Scientist: The target is a PDZ domain-containing protein from Myxococcota, or one domain of it: MCLVNLEVGVECHVGLGITKVQCGPDANIAAFNCSEGGGLPGDVVPHCQEDGGGDEAGSGTTMGSGATWDPLTFVELESTGTRVIDRAAFELILDDLSLLEADATVLRTKDDGTWFIAFAGELCEALGLERFDELAAVNGKDLSGLGAMPELYDLLQGQGTFELTIVRGGERVLQSYRLE

The starting minibinder is: NNRDYAYFQMFLVFRKLAKGDIIDSEEVIGDNVRITFIDKKGNTETITMSKEVAEVAIELYRKIRKRQ

Backbone model:
């Protein structure tokens, strides 16, 4: 039996802007290792060697180096249960989605196309979202399926209030948001 | 699990588009489409996907570019 060979890797997306290389003896095992760590496997990376070139800075230090990515500074929970999102911050993120690279949140899909939170990063914490929450709808629009992301992008640009329907522990929960 | 693979590829594409990558070329290969992305540093990466995933990816790309 040959010992483990780390010649192959996959990109491992551990947050919306954080990518690392996950090595393994083949692409399937590398992808499995990535998934077990809470990441989302990406493209195969040939010639993966453990720590061979591993002195590179982590991908999560690009945006916000010396500054803090802290969504709690632009999201505030009202006593009514509505979360208010600073409009200027929201618009900046829509103008440059790469700002989300500092956040550790990972989204994945179930077999039926339902999106869920595989890892809840800083933005999820601020928005009151938890690991394994399923994202069912926003303002009544179903979020399942491949076409949901372009539709969500349009919705986020055109409205100032959002009602997110999630499924948590098998129960529907409504989360309310307003831009100010 | 063809559905799972399509969603996984779509997530990878969303991430590239969010980072500001540009779609450089699209090449139809049988029932699939090979899309080449160029990042801000000029590096290229190619992802081969179904025509269905490619159509959604291109639609999202155009919407993001329109805002910018």
């Amino acid at each position: 039996m040959c010992l483990v060979n780390l010649e192959v890797g996959v990109e491992c997306h551990v947050g919306l802007g954080i990518t690392k290389v996950q090595c393994g003896p083949d692409a399937n095992i590398a992808a499995f290792n990535c998934s077990e760590g809470g990441g989302l496997p990406g493209d195969v990376v040939p010639h993966c060697q453990e720590d061979g070139g591993g002195d590179e800075a982590g991908s999560g230090t690009t945006m916000g180096s010396g500054a803090t990515w802290d969504p709690l500074t632009f999201v505030e929970l009202e006593s009514t249960g509505t979360r208010v999102i600073d409009r200027a911050a929201f618009e900046l993120i829509l103008d440059d989605l790469s700002l989300l690279e500092a956040d550790a949140t990972v989204l994945r899909t179930k077999d039926d196309g339902t999106w869920f939170i595989a890892f809840a990063g800083e933005l999820c914490e601020a928005l009151g979202l938890e690991r394994f929450d399923e994202l069912a709808a926003v303002n009544g629009k179903d979020l399942s399926g491949l076409g949901a992301m372009p539709e969500l992008y349009d919705l986020l640009q055109g409205q100032g209030t959002f009602e997110l329907t999630i499924v948590r522990g098998g129960e529907r929960v409504l989360q309310s948001y307003r831009l100010e | 699990n063809n559905r799972d693979y399509a969603y996984f590829q779509m997530f990878l594409v969303f991430r590239k588009l969010a980072k500001g990558d540009i779609i450089d070329s699209e090449e139809v290969i049988g029932d699939n489409v090979r899309i080449t992305f160029i990042d801000k540093k000029g590096n290229t990466e190619t992802i081969t996907m179904s025509k269905e995933v490619a159509e959604v990816a291109i639609e999202l790309y155009r919407k993001i570019r329109k805002r910018q």

Colleague: Every structure and binding change here is a computational prediction, not an observation.

Scientist: Where does the binder mutant D4R with L60K stand relative to the starting design, our reference?

Colleague: Far behind in predicted binding, with no reliable placement on the target. In the reference, binder D4 in helix 1 lies near the like-charged target D111, while L60 in helix 2 rests on target M149, P150 and Y153. Arginine should ease the repulsion, but lysine brings charge to a hydrophobic patch. That may be the problem, though the mutations aren't separated.

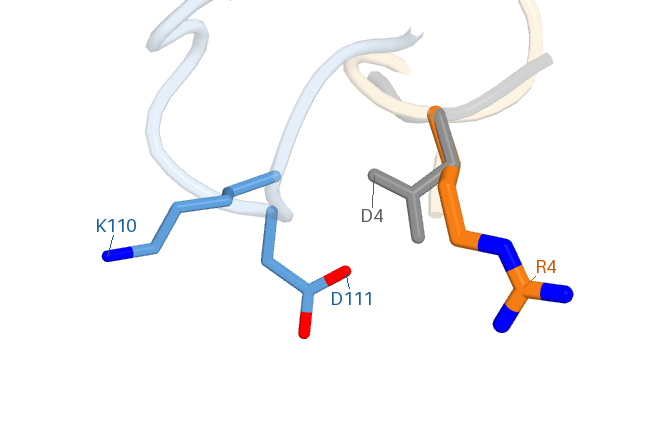
D4R laid onto the reference pose near target K110 and D111, with the old side chain gray, the new one orange and target residues blue. Throughout, dashed lines are the polar contacts of just the one model drawn; some don't hold up in repeat predictions, and the text doesn't count them.

Scientist: Is F11M with V53I a weaker or stronger partner?

Colleague: Apparently neither, in the prediction, so the reference stays. Binder F11 in helix 1 leans on target L107 and W115, whereas methionine finds no lasting contact. Binder Y7 moves toward target L107, perhaps compensating. Position 53 in helix 2 only grazes target L146 either way.

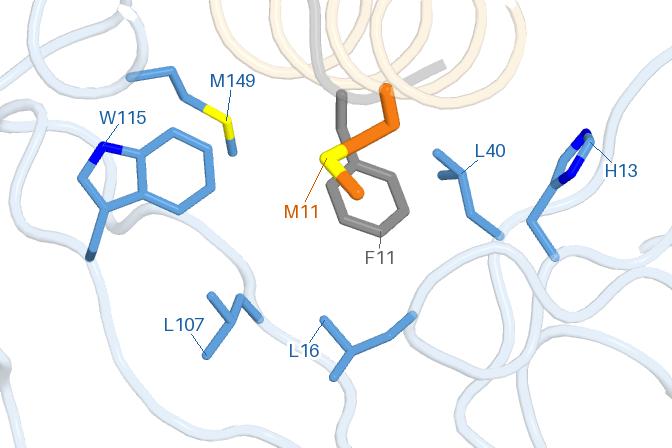
F11M with target L107, W115 and M149.

Scientist: Is binding lower or higher after F11I with L12S?

Colleague: Essentially the same, as modelled. The binder shifts, and isoleucine keeps target W115 but loses L107, suggesting that the aromatic ring is dispensable. Neither leucine nor serine at 12 engages the target steadily.

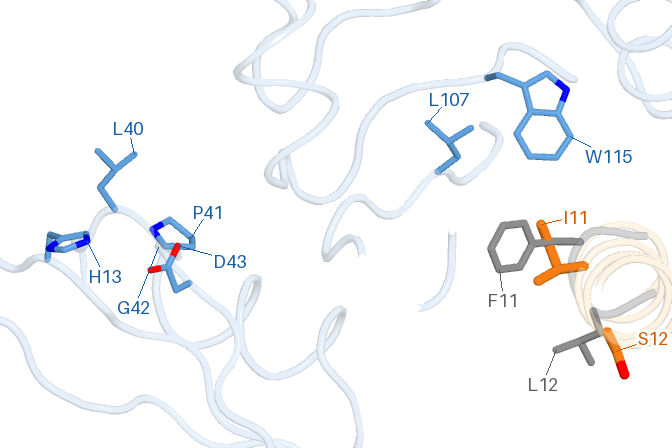
F11I and L12S with target L40, L107 and W115.

Scientist: Tell me whether D4H with F8Y binds better or worse than the reference.

Colleague: Predicted binding looks about equal, in a shifted pose. Histidine removes the negative charge beside target D111 but only brushes E36, T109 and D111. Position 8 in helix 1 has no stable contact with either ring.

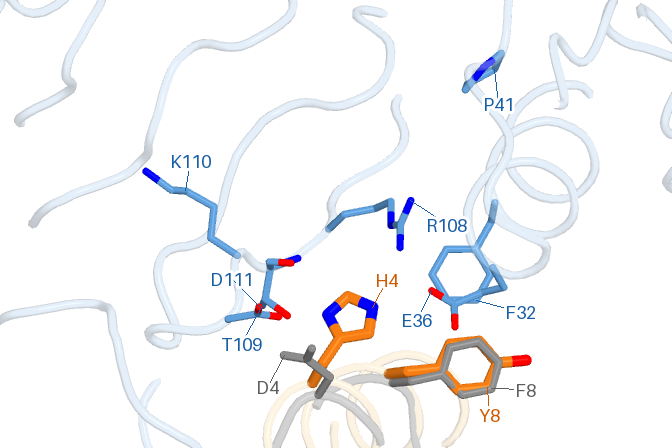
D4H and F8Y with target E36, T109 and D111.

Scientist: Would the binder bind better or worse after A18L with I64R?

Colleague: Worse, the prediction says, and its placement becomes uncertain. Binder A18 in helix 1 touches target L97 and forms a backbone hydrogen bond with S98. Binder I64 in helix 2 sits against target L97 and Y153. Leucine could crowd that close approach, or arginine could suit the nonpolar surface poorly.

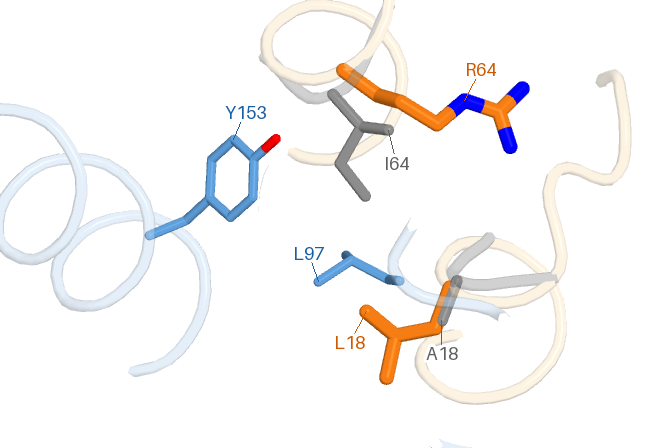
A18L and I64R laid onto the reference pose beside target L97 and Y153.

Scientist: What consequence does F11L with K19R have for binding?

Colleague: Predicted binding becomes stronger, and this mutant becomes the reference. Leucine keeps target W115 and gives up L107. Arginine at 19 in helix 1 lies against target E101, as lysine did, keeping a positive charge by an acid. These contacts don't explain the gain or show which mutation supplies it.

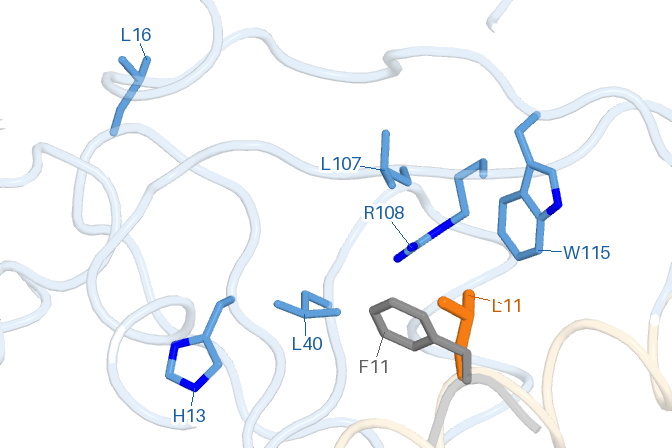
F11L with target L107, R108 and W115.

Scientist: Where does D4E with F8Y stand against the new reference?

Colleague: Level with it in predicted binding. Glutamate preserves the like charge near target D111, and Y8 again finds no steady partner. The pose moves and binder R3 loses its hydrogen bond to the backbone of target D111, at no evident cost.

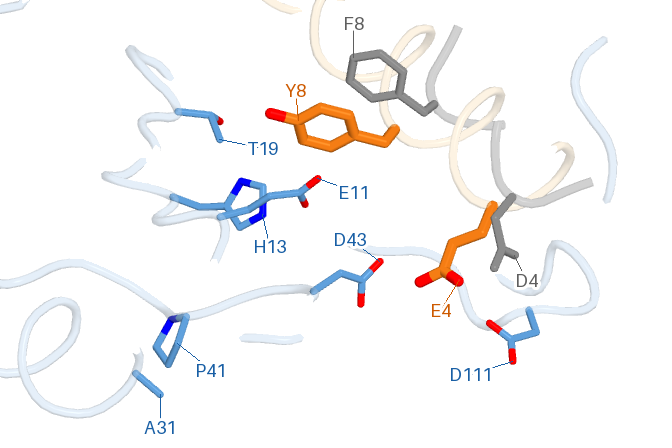
D4E and F8Y with target H13, A31 and D111.

Scientist: Is V56I with K63E a weaker or stronger partner?

Colleague: Much weaker by prediction, with no dependable pose. Both positions are in helix 2. Binder V56 fits against target L146, G147 and P150, while K63 lies along target P150 and Y153 and forms a salt bridge with D154. Glutamate would turn that attraction into repulsion, though isoleucine's extra bulk could also contribute.

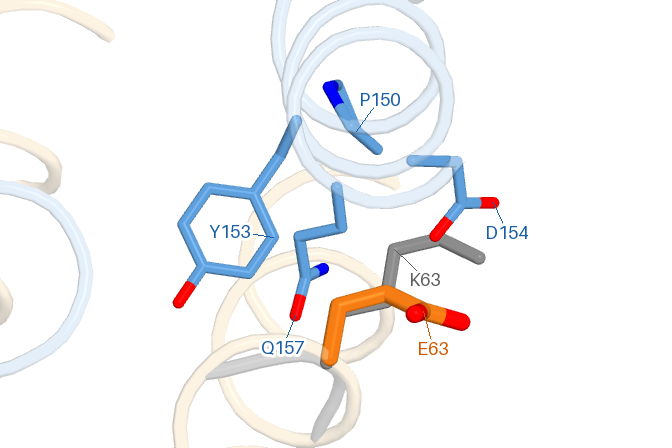
K63E laid onto the reference pose near target P150, Y153, D154 and Q157.

Scientist: Is binding lower or higher after E59D?

Colleague: Neither, as computed. The shorter acid in helix 2 still reaches target P150, so length seems unimportant here. The pose shifts, again costing binder R3 its hydrogen bond.

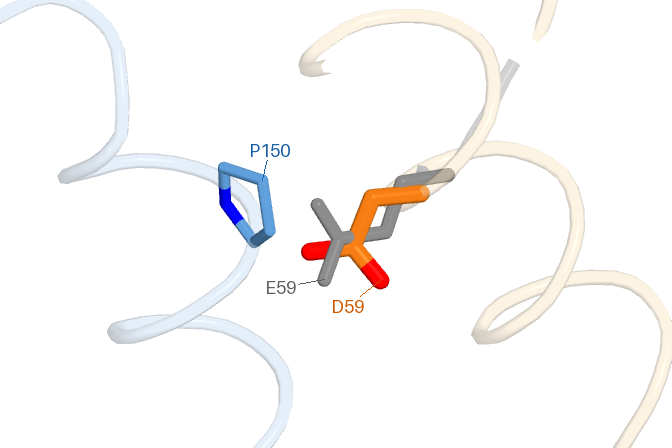
E59D beside target P150.

Scientist: Does R3S with M10F leave binding better or worse?

Colleague: Better in the prediction, and both mutations are carried forward. In helix 1, serine gives up arginine's hydrogen bond to the backbone of target D111, while phenylalanine extends methionine's contact with target L146 to M149. The binder also shifts, and its Y7 leaves target G113, G145 and L146 for L107 and R108. Broader hydrophobic coverage may help, but neither mutation is isolated.

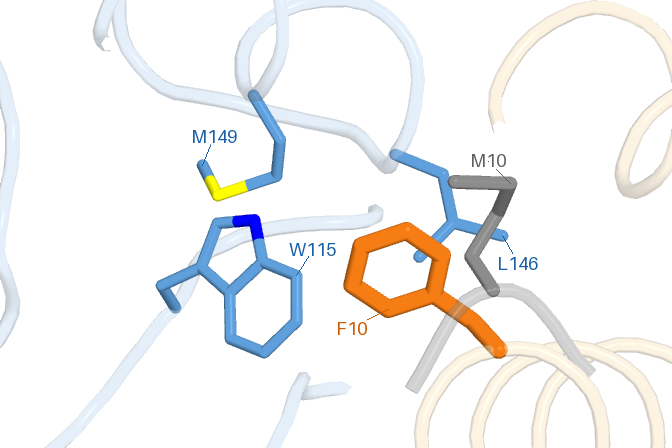
M10F with target W115, L146 and M149.

Scientist: Would the binder bind better or worse after R15L?

Colleague: Far worse, the model suggests, with no trustworthy pose. Binder R15 in helix 1 only skims target E101, so direct contact hardly explains this. Its positive charge may matter near that acid, since attraction doesn't require tight packing.

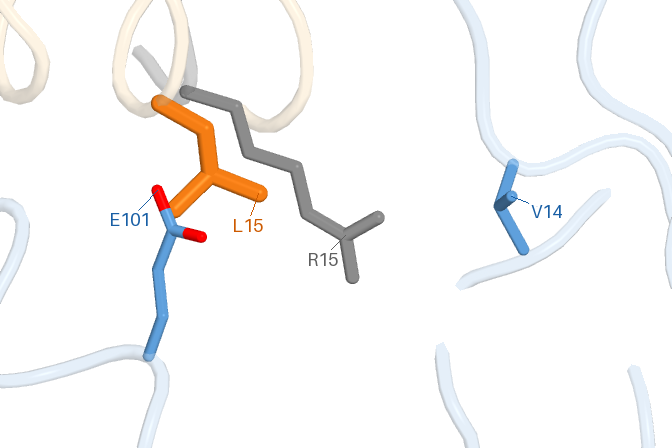
R15L laid onto the reference pose near target V14 and E101.

Scientist: What does Y7T do to binding?

Colleague: It strengthens predicted binding, giving a new reference. Tyrosine in helix 1 contacts target L107, R108 and W115 and hydrogen-bonds to the L107 backbone. Threonine keeps R108 and W115, and instead touches and hydrogen-bonds to target T109. The pose shifts and binder L11 regains target W115, so the smaller side chain may let the helix settle better against these strands.

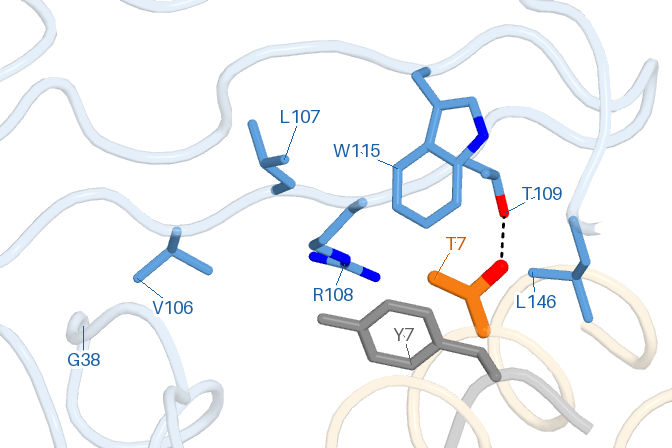
Y7T with target L107, R108, T109 and W115.

Scientist: Where does R19Y with E52F stand relative to that reference?

Colleague: Far behind in predicted binding. Tyrosine touches target S98 and E101, but replaces arginine's salt bridge to E101 with a hydrogen bond. Position 52 in helix 2 merely goes from grazing target L146 to grazing G147. The binder moves, its L11 leaves target W115, and its A18 and R67 lose hydrogen bonds to the backbones of target S98 and L94. The missing charge is a plausible cause, though F52 may share the blame.

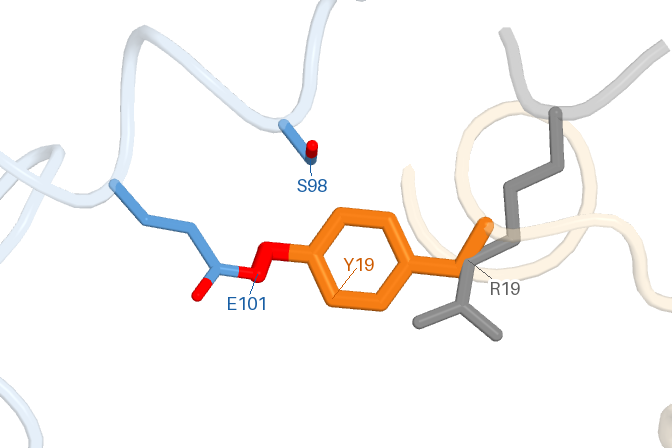
R19Y with target S98 and E101.

Scientist: Is V56L a weaker or stronger partner?

Colleague: Much weaker, the prediction indicates. Leucine retains target L146 and G147 but loses P150. Compact valine probably fits this spot more closely than a longer side chain can. That raises suspicion of the earlier V56I too, though it came paired with K63E.

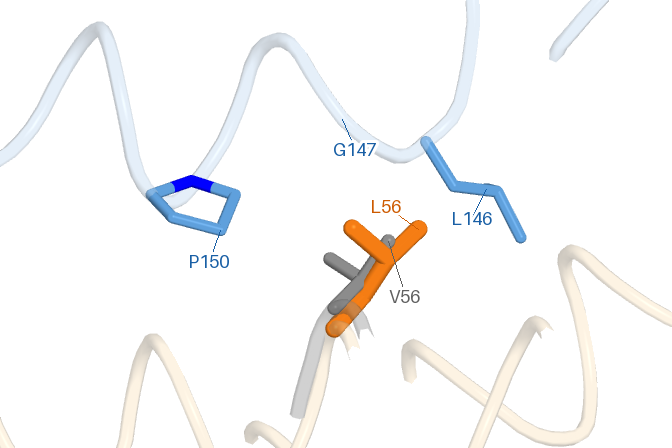
V56L with target L146, G147 and P150.

Scientist: Is binding lower or higher after S3D with L12V?

Colleague: Essentially unchanged in the model. In the current reference, binder S3 hydrogen-bonds to target T109 and the K110 backbone. Aspartate only brushes that region in a shifted pose, so those bonds seem expendable. Position 12 still has no steady contact.

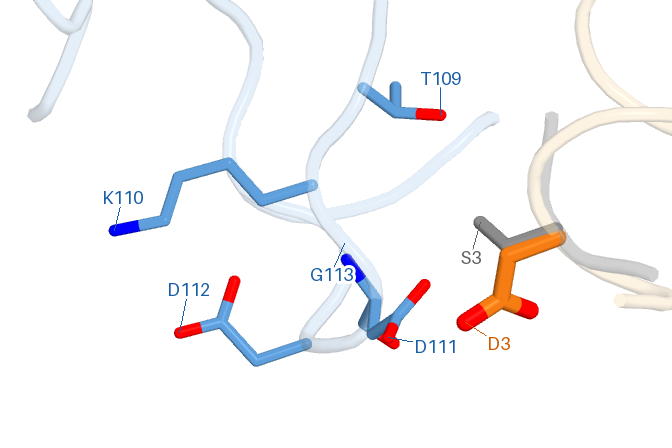
S3D with target T109, K110, D111, D112 and G113.

Scientist: Does A6Y with E59I leave binding better or worse?

Colleague: Neither; predicted binding is about equal. Tyrosine in helix 1 barely reaches target L146, just like alanine. Isoleucine rests on target P150 as glutamate and aspartate do, suggesting that this contact needs no charge.

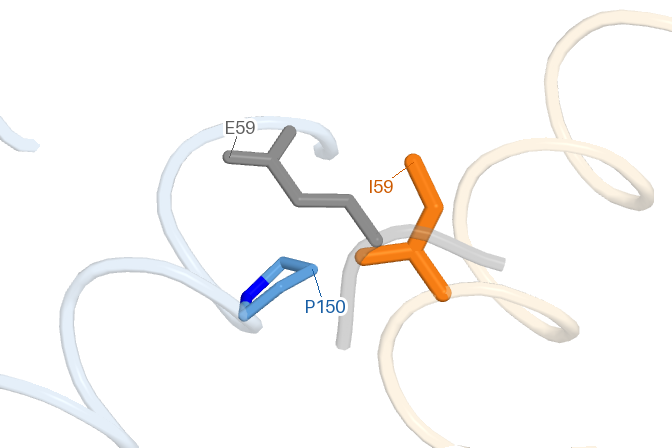
E59I beside target P150.

Scientist: Would the binder bind better or worse after F8Y alone?

Colleague: It is expected to be similar. Phenylalanine grazes target A31, whereas tyrosine, in a shifted pose, lies against target H13 and L40 and hydrogen-bonds to H13. The new contacts bring no evident gain, so the reference stays.

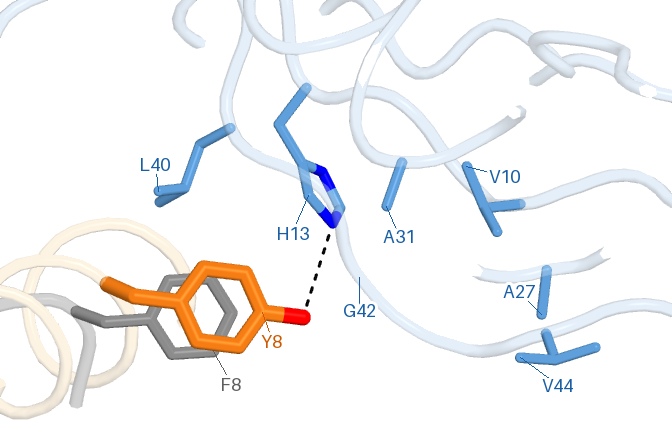
F8Y with target H13, A31 and L40.

Scientist: What consequence does Y5E have for binding?

Colleague: Essentially none is predicted. Tyrosine in helix 1 touches target N28, and glutamate loses that contact. The binder shifts and its F14 picks up target L16, possibly offsetting the loss.

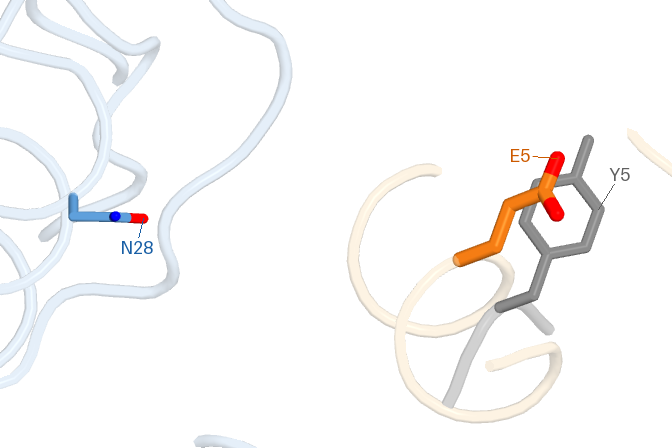
Y5E beside target N28.

Scientist: Which design is best overall?

Colleague: The one carrying R3S, Y7T, M10F, F11L and K19R. It is predicted to bind far better than the start, with a confidently modelled interface: NNSDYATFQFLLVFRKLARGDIIDSEEVIGDNVRITFIDKKGNTETITMSKEVAEVAIELYRKIRKRQ

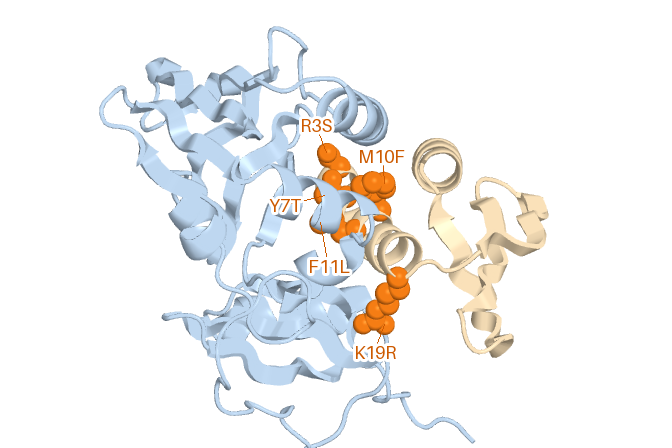
The final complex, with the target pale blue, the binder pale orange and side chains that differ from the start as orange spheres.

Scientist: So what does this target want from a binder?

Colleague: The predictions favor a close-fitting hydrophobic core bordered by positive charges. In helix 1, they favor small, polar threonine at 7 against target R108, T109 and W115. Binder F10 covers target L146 and M149 and L11 meets W115, although each arrived with another mutation. Binder F14 and small A18 sit on target L97. In helix 2, compact V56 suits target L146, G147 and P150, while nonpolar L60 and I64 cover target P150, Y153 and L97.

Around that core, the final model pairs binder R15 and R19 with target E101, K63 with target D154, and R67 with target E91 and D95. Binder positions 3, 4, 5, 6, 8, 12, 53 and 59 tolerate the changes that proved neutral here, and extra contacts alone guarantee nothing.

The clearest mutations to avoid are R15L and V56L. Paired mutants also argue, less directly, against charge at 60 or 64, bulk at 18, and losing the positive charge at 19 or 63.